# Antibody Fv designs against peptidyl-prolyl cis-trans isomerase C

The target is peptidyl-prolyl cis-trans isomerase C, an enzyme that speeds rotation about the peptide bond preceding proline.

Target sequence: MALASARHILVSSEESCLDIKQQIEAGTDFADLAKKHSSCPSGAQGGALGEFGPGMMVPEFDAVVFSADVGSVQGPVKTQFGYHLLEVTSRQD

Starting antibody Fv: VH: EVQLVESGGGLIQPGGSLRLSCAASGFTVSRSQMSWVRQAPGKGLEWVSVILPSGLIAYADSVKGRFTISRDNSKNTLYLQMSSLRAEDTAVYYCARTVDYRFAYWGQGTMVTVSS VL: DIQMTQSPFTLSASVGDRVTITCRASQSIGNFLNWYQQKPGKAPKLLIYAADNLESGVPSRFSGSESGTDFTLTISSLQPEDFATYYCQQQYHGPYTFGQGTKVEIK

The predicted pose of the binder on its target:
């Protein structure tokens, strides 16, 4: 029932993830960094995942999507795929 | 109505290759988490591979490097490309659709037999 | 990997019996535990999800429960169509592992 839109950047190390987070906080565009660094296919679309329900990703990732403030960059979030930065871009609730 | 129909199974020699298909209707494959699950004759269920809507993919250790999961959005079809097949890969292969962290929909399966 | 240990492996029962099948996870999996029924020559069918939620269309004689890493499937009054093999399965972390199965047979 809960639906959200989110974007993310997936990298293989926590250090890379924190470096990218710092660049975003300093004003570098999230979508540009996703295109440059993300190892997920969504990186080609600036990390966009579109409308997001349960099962879009994995429980650790999805839990952050449905708890974080819209527009707040979260992470590193560790999953079986590596380390994610994520941002909820809209949420209905 | 959600339907999943597997095809492409058959008899193959060890070392051979085979591509399985799962034709889907009633939902969009690219928006669903899709898995292959197999069952050797007389044995239990074994998860093989998943593809997420995001395009991220995972494999069971027993098939890494030999099997490739993919999808064709224009045909709404999931695939499993199998290569370097071994006798222990003999199984019924099911495709399954995940809804909210459970395999809610299953195909009827396709049999792969790897034998000399 | 998360191991799912299911018991018993085989269970003989009569129509009308209360049947209990257990499953233990090797680590915490929250409520990401599912139960499936499988009849010979057929695909598995989802019965219970999130440990204790009944899938739509599944008879109310089926129920699930959890205590820590121990999970239970109960059939309150066994019917002829319930003779099958039952699997637990975790979908918390990949690989998404199944229990070994419990075959419920006619006594």
């Amino acid at each position: 029932m809960a639906l959200a839109s989110a974007r993310h950047i997936l990298v293989s190390s926590e250090e890379s993830c924190l470096d990218i987070k710092q660049q975003i906080e300093a004003g570098t565009d999230f979508a540009d960094l996703a295109k440059k660094h993300s190892s997920c296919p969504s990186g080609a679309q600036g990390g966009a995942l579109g409308e997001f329900g349960p099962g879009m990703m994995v429980p650790e990732f999805d839990a952050v999507v449905f708890s974080a403030d819209v527009g707040s960059v979260q992470g590193p979030v560790k999953t079986q795929f590596g380390y994610h930065l994520l941002e909820v871009t809209s949420r209905q609730d | 109505e959600v339907q999943l129909v597997e095809s492409g199974g058959g008899l193959i020699q060890p070392g051979g290759s085979l591509r399985l298909s799962c034709a889907a209707s009633g939902f969009t494959v690219s928006r669903s988490q899709m898995s292959w699950v197999r069952q050797a004759p007389g044995k239990g269920l074994e998860w093989v591979s998943v593809i997420l809507p995001s395009g991220l993919i995972a494999y069971a250790d027993s098939v890494k490097g030999r099997f490739t999961i993919s999808r064709d959005n224009s045909k709404n079809t999931l695939y499993l490309q199998m290569s370097s097949l071994r006798a222990e890969d003999t199984a019924v292969y099911y495709c399954a659709r995940t809804v909210d962290y459970r395999f809610a929909y299953w195909g009827q399966g396709t049999m792969v037999t790897v034998s000399s | 990997d998360i191991q799912m240990t299911q018991s018993p492996f085989t269970l003989s029962a009569s129509v009308g019996d209360r049947v209990t099948i257990t499953c233990r996870a090797s680590q915490s999996i929250g409520n990401f535990l599912n139960w499936y029924q499988q009849k010979p020559g057929k695909a598995p069918k989802l019965l219970i999800y999130a440990a204790d939620n009944l899938e739509s269309g599944v008879p109310s004689r089926f129920s699930g429960s959890e205590s820590g890493t121990d999970f239970t499937l109960t059939i309150s009054s066994l019917q002829p169509e319930d003779f099958a093999t039952y699997y637990c399965q975790q979908q918390y972390h990949g690989p998404y592992t199944f229990g070994q199965g419990t075959k419920v047979e006619i006594k």

Residues are numbered sequentially along each chain, not by an antibody scheme. The site on the target included strand residues L10, L49, E51 and F52, the stretch from C40 to S42, a loop from P54 to V58 leading into helical P59, E60 and D62, and a loop bearing Q80 and F81. At the start, the antibody's CDR-H2 lay against target L10, C40, M56 and F81, while CDR-H1 and CDR-H3 hydrogen-bonded to the backbone around G55. The light chain met P59, E60 and Q80.

All structures and effects on binding here came from scoring modelled interfaces, and none was measured.

## The edge at target Q80 and F81

Trial 1 made heavy-chain A58M + light-chain F32V, and predicted binding was far weaker than for the starting design. In CDR-H2, the alanine had rested on target F81, whereas the methionine lay against Q80. In CDR-L1, the phenylalanine had covered target P59, and the smaller valine kept no consistent contact. Heavy-chain Y101 also lost its hydrogen bond to the target's G55 backbone. Either mutation could have been responsible.

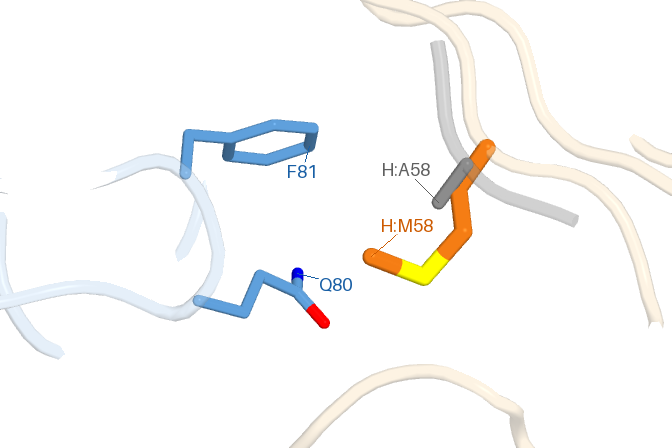
Heavy-chain A58M beside target Q80 and F81, with the old side chain in gray, the new one in orange and target residues in blue. These views use one predicted model apiece and draw its polar contacts as dashes; the text follows the consensus of the predictions, so the two can differ.

Trial 2, light-chain G94R, also scored far below the start. This CDR-L3 glycine had hydrogen-bonded through its backbone to target Q80. The arginine variant could not be placed on the target with confidence, so its contacts are unknown. A long, charged side chain may be a poor match for the nearby hydrophobic V58 and F81.

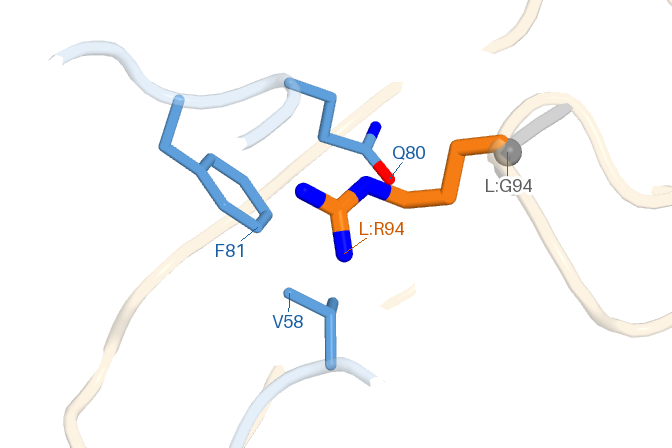
Light-chain G94R near target V58, Q80 and F81, with the variant laid onto the earlier design's pose.

## CDR-H1, CDR-H2 and the surface around target M57

Trial 3 introduced heavy-chain L56I and weakened predicted binding sharply. Both leucine and isoleucine sat against target L10, C40 and F81, so the contacts do not explain the drop. Isoleucine branches closer to the backbone, which may have suited the loop or this hydrophobic patch less well.

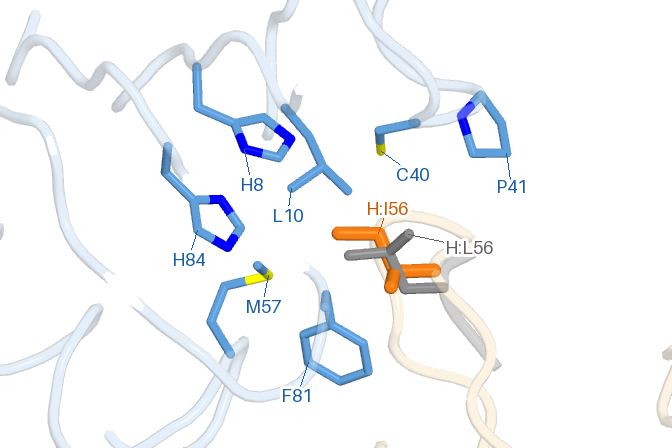
Heavy-chain L56I among target residues including L10, C40, M57 and F81.

With heavy-chain Q33P in trial 4, predicted binding was stronger, and this design became the running best. The CDR-H1 glutamine had hydrogen-bonded to the backbone of target G55 and M57, while the proline only grazed G55 and M56. Losing hydrogen bonds does not itself account for a gain. Proline may have stiffened the loop, or spared the cost of burying a polar amide next to the target's methionines.

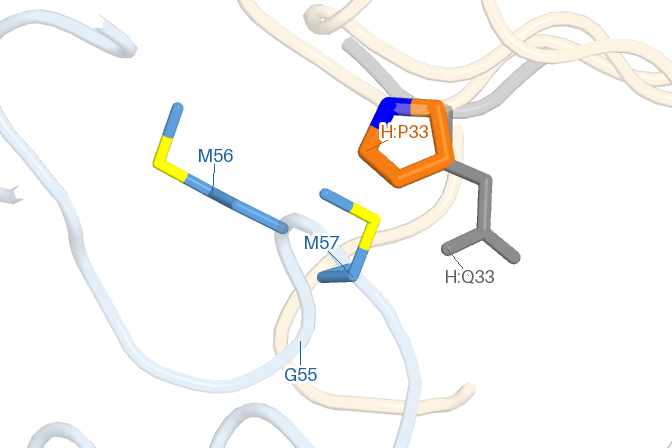
Heavy-chain Q33P facing target G55, M56 and M57.

Trial 5 added heavy-chain A58L, which fell far below the running best. In the Q33P design, the alanine only brushed target Q80, and the leucine pressed against both Q80 and F81. Elsewhere, heavy-chain L56 came away from target M57, and heavy-chain Y101 lost its bond to the G55 backbone, as in trial 1. A larger residue at position 58 seemed to gain local contact by displacing other parts of the antibody.

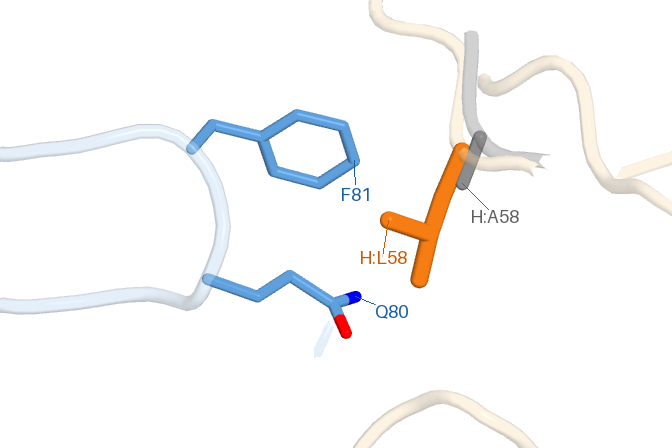
Heavy-chain A58L next to target Q80 and F81.

Trial 6 combined heavy-chain S54M + D100R and scored above the running best, so both mutations were carried forward with Q33P. The CDR-H2 serine had been only loosely in touch with target C40, P41, S42, L49 and M57. Methionine settled against C40, L49 and M57, a sensible match between a flexible nonpolar side chain and a hydrophobic surface. In CDR-H3, the aspartate had skimmed target P54 and G55, whereas the longer arginine lay on P54. Neither mutation was tested alone, so the credit belongs to the pair.

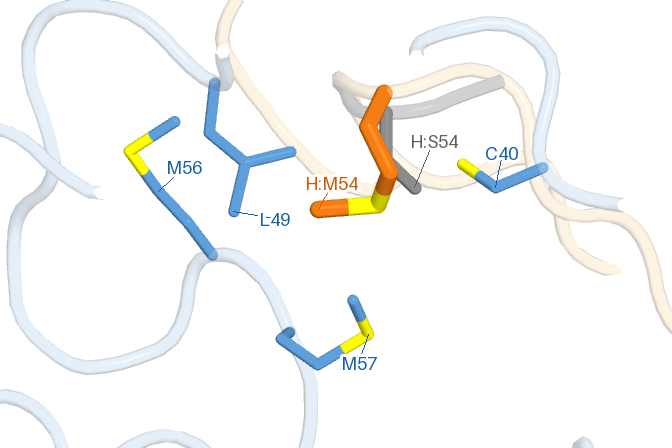
Heavy-chain S54M with target C40, L49, M56 and M57.

## The target's C40 patch and P59 helix

Heavy-chain L56M + Y101F, in trial 7, gave weaker predicted binding than the running best. The methionine retained target L10, C40 and F81 and reached H8, F61 and H84, but gave up M57. The CDR-H3 phenylalanine stayed against target G55, P59 and D62 and added V58. Without the tyrosine hydroxyl, however, the hydrogen bonds to the G55 backbone and D62 were gone.

The surroundings shifted too: heavy-chain L52 moved from target M57 to V58, and heavy-chain P53 and R100 left target M56 and P54, respectively. New contacts, including some at target Q80 and F81, apparently did not compensate.

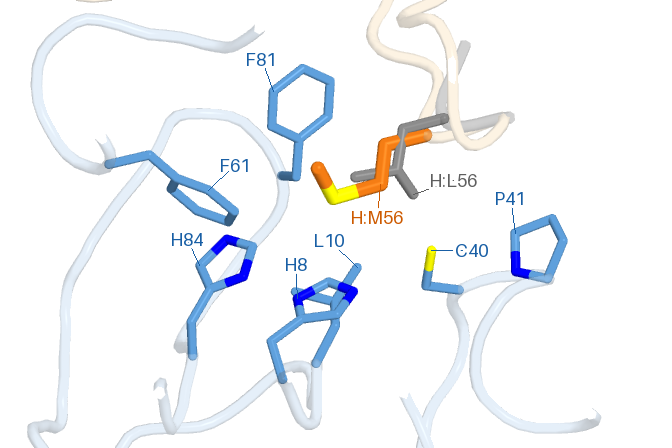
Heavy-chain L56M among target residues including H8, L10, C40, F61, F81 and H84.

Trial 8 tested heavy-chain L56T + Y101F, and the result was far below the running best. The short, polar threonine held target C40 and F81 but not L10 or M57, and heavy-chain M54 also slipped off M57. The phenylalanine again lacked both hydrogen bonds. Since trials 7 and 8 shared Y101F, the steeper fall here suggested that threonine suited position 56 less than methionine did. The cost of Y101F alone remained unknown.

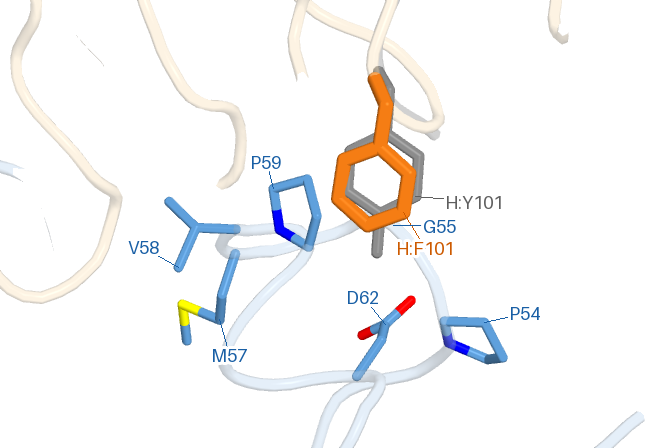
Heavy-chain Y101F alongside target residues including G55, V58, P59 and D62.

Light-chain Y92G left predicted binding about the same in trial 9, and the running best stood. The CDR-L3 tyrosine had rested on target P59, while glycine made only glancing contact with P59 and E60. The backbone bond from light-chain G94 to target Q80 also disappeared. Neither interaction appeared essential, perhaps because light-chain F32 and heavy-chain Y101 still covered P59.

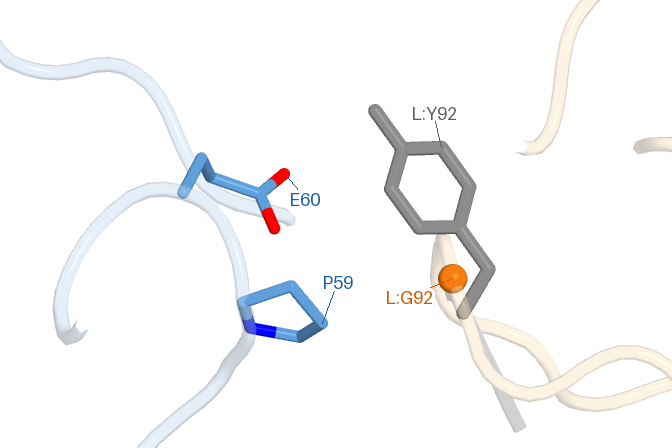
Light-chain Y92G near target P59 and E60.

Trial 10 paired heavy-chain L52I + L56N, and predicted binding was much weaker. Isoleucine at CDR-H2 position 52 kept target F81 but exchanged M57 for V58. Asparagine at position 56 kept only F81, losing L10, C40 and M57. Light-chain Y92 and G94 lost their contacts as well. Placing an amide on the hydrophobic patch was a plausible cause, though the two mutations were not separated.

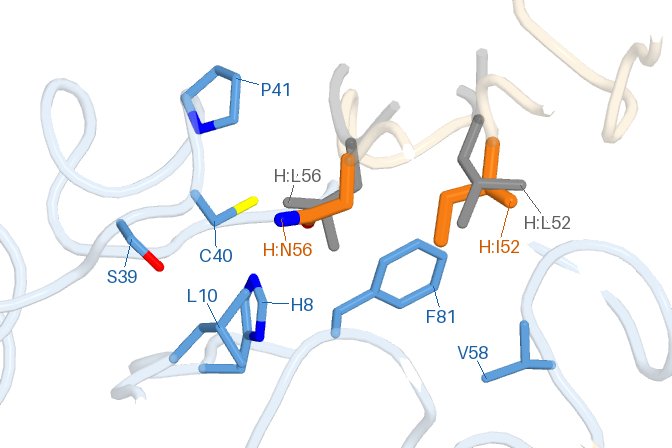
Heavy-chain L52I + L56N with target residues including L10, C40, V58 and F81.

## From target L49 and P54 across to F81

In trial 11, heavy-chain M54W scored below the running best. Tryptophan kept target L49 and M57, added F52 and M56, and hydrogen-bonded to the L49 backbone, but it lost C40. Across the interface, light-chain Y96 replaced G94 as the hydrogen-bond partner of target Q80. The rigid ring may have fitted less comfortably than methionine despite having more neighbors.

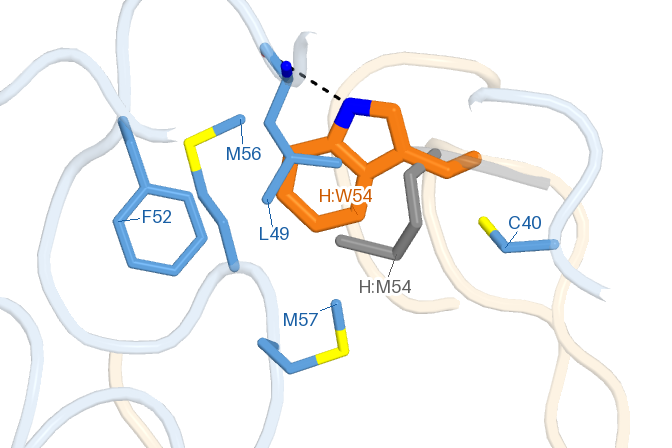
Heavy-chain M54W with target C40, L49, F52, M56 and M57.

Trial 12, heavy-chain R100L + light-chain Y92L, was roughly level with the running best and was not kept. Each leucine took over its predecessor's contact, with target P54 for position 100 and P59 for position 92. Unless opposing effects cancelled, the arginine's charge was not needed, and a nonpolar surface against the proline sufficed.

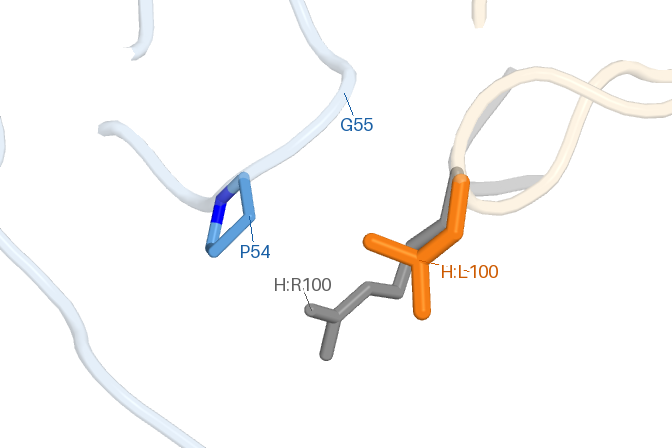
Heavy-chain R100L beside target P54 and G55.

Heavy-chain L52V weakened predicted binding in trial 13. Valine met the same target residues as leucine, M57 and F81, but heavy-chain L56 lost M57. Other contacts moved, with heavy-chain M54 reaching target F61, light-chain H93 reaching T79, and the Q80 bond again passing to light-chain Y96. The shorter side chain probably filled the space less well and let the interface resettle.

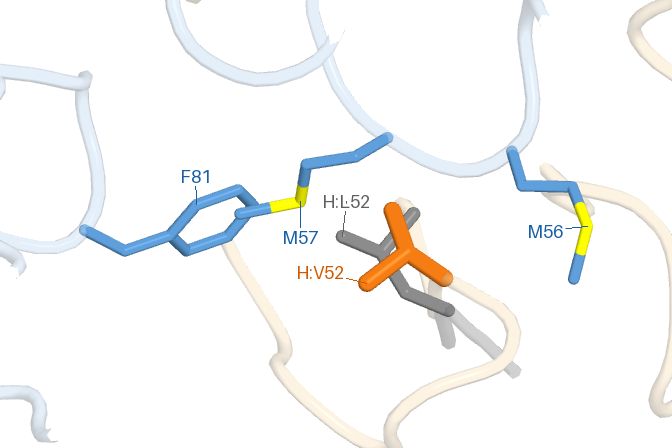
Heavy-chain L52V facing target M56, M57 and F81.

Trial 14 tried heavy-chain L52N, which likewise scored below the running best. Where leucine had sat firmly on target M57 and F81, asparagine made only faint contact with them and M56. Heavy-chain M54 drifted from target C40 toward F52 and M56, and the Q80 bond switched as before. Together with the valine result, this suggested that position 52 needed both leucine's reach and its nonpolar character.

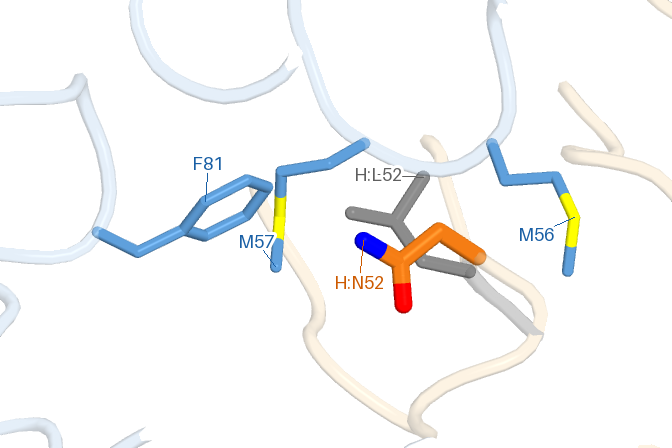
Heavy-chain L52N facing target M56, M57 and F81.

Trial 15 made light-chain G94Y, which strengthened predicted binding and became the running best. Tyrosine preserved the backbone hydrogen bond to target Q80 and laid its side chain against V58, Q80 and F81, surface that glycine could not cover. Heavy-chain Y101 also gained contact with target P54. Given arginine's result in trial 2, albeit on the starting design, the benefit probably came from a flat, uncharged ring rather than from size alone.

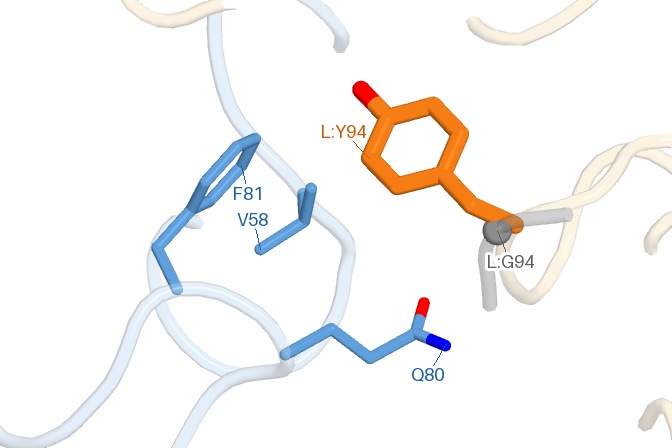
Light-chain G94Y with target V58, Q80 and F81.

## The complete interface

The best design overall carried heavy-chain Q33P + S54M + D100R and light-chain G94Y. Its predicted binding was far stronger than the start's, and its interface was modelled with confidence.

Final antibody Fv: VH: EVQLVESGGGLIQPGGSLRLSCAASGFTVSRSPMSWVRQAPGKGLEWVSVILPMGLIAYADSVKGRFTISRDNSKNTLYLQMSSLRAEDTAVYYCARTVRYRFAYWGQGTMVTVSS VL: DIQMTQSPFTLSASVGDRVTITCRASQSIGNFLNWYQQKPGKAPKLLIYAADNLESGVPSRFSGSESGTDFTLTISSLQPEDFATYYCQQQYHYPYTFGQGTKVEIK

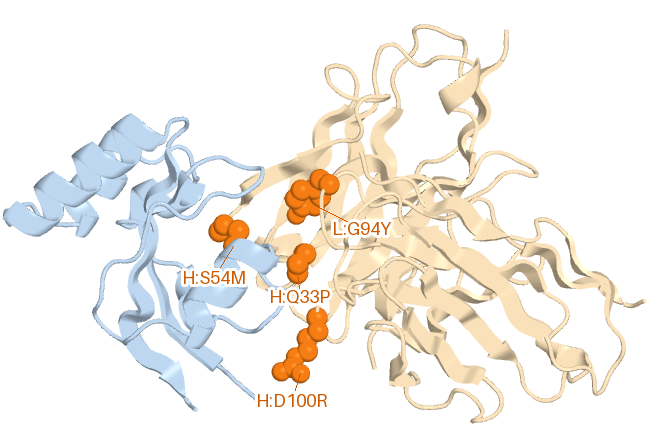
The whole final complex, with the target in pale blue, the antibody in pale orange and side chains that differ from the start as orange spheres.

## What the target asks of a binder

The predictions favored close-fitting nonpolar side chains over target L10, C40, L49, M57 and F81. CDR-H2 supplied them through heavy-chain L52, M54 and L56, and every variant replacing one of these scored lower, even when the chemistry was similar. Beside them, the models preferred proline to glutamine at heavy-chain 33, against target M56, and an aromatic ring at light-chain 94, over target V58, Q80 and F81.

Heavy-chain Y101 appeared worth keeping for its hydrogen bonds to target G55 and D62, although it was never changed alone. Heavy-chain R31 and light-chain H93 added untested bonds to the target's E51 backbone and E60, respectively. There was more latitude at light-chain 92, which tolerated glycine or leucine, and at heavy-chain 100, where leucine seemed to serve as well as arginine.

The predictions argued against polar or beta-branched residues at heavy-chain 52 and 56, tryptophan at heavy-chain 54, bulk at heavy-chain 58 and arginine at light-chain 94. Extra contacts tended not to help when they came at the expense of the existing fit around target C40, G55 and M57.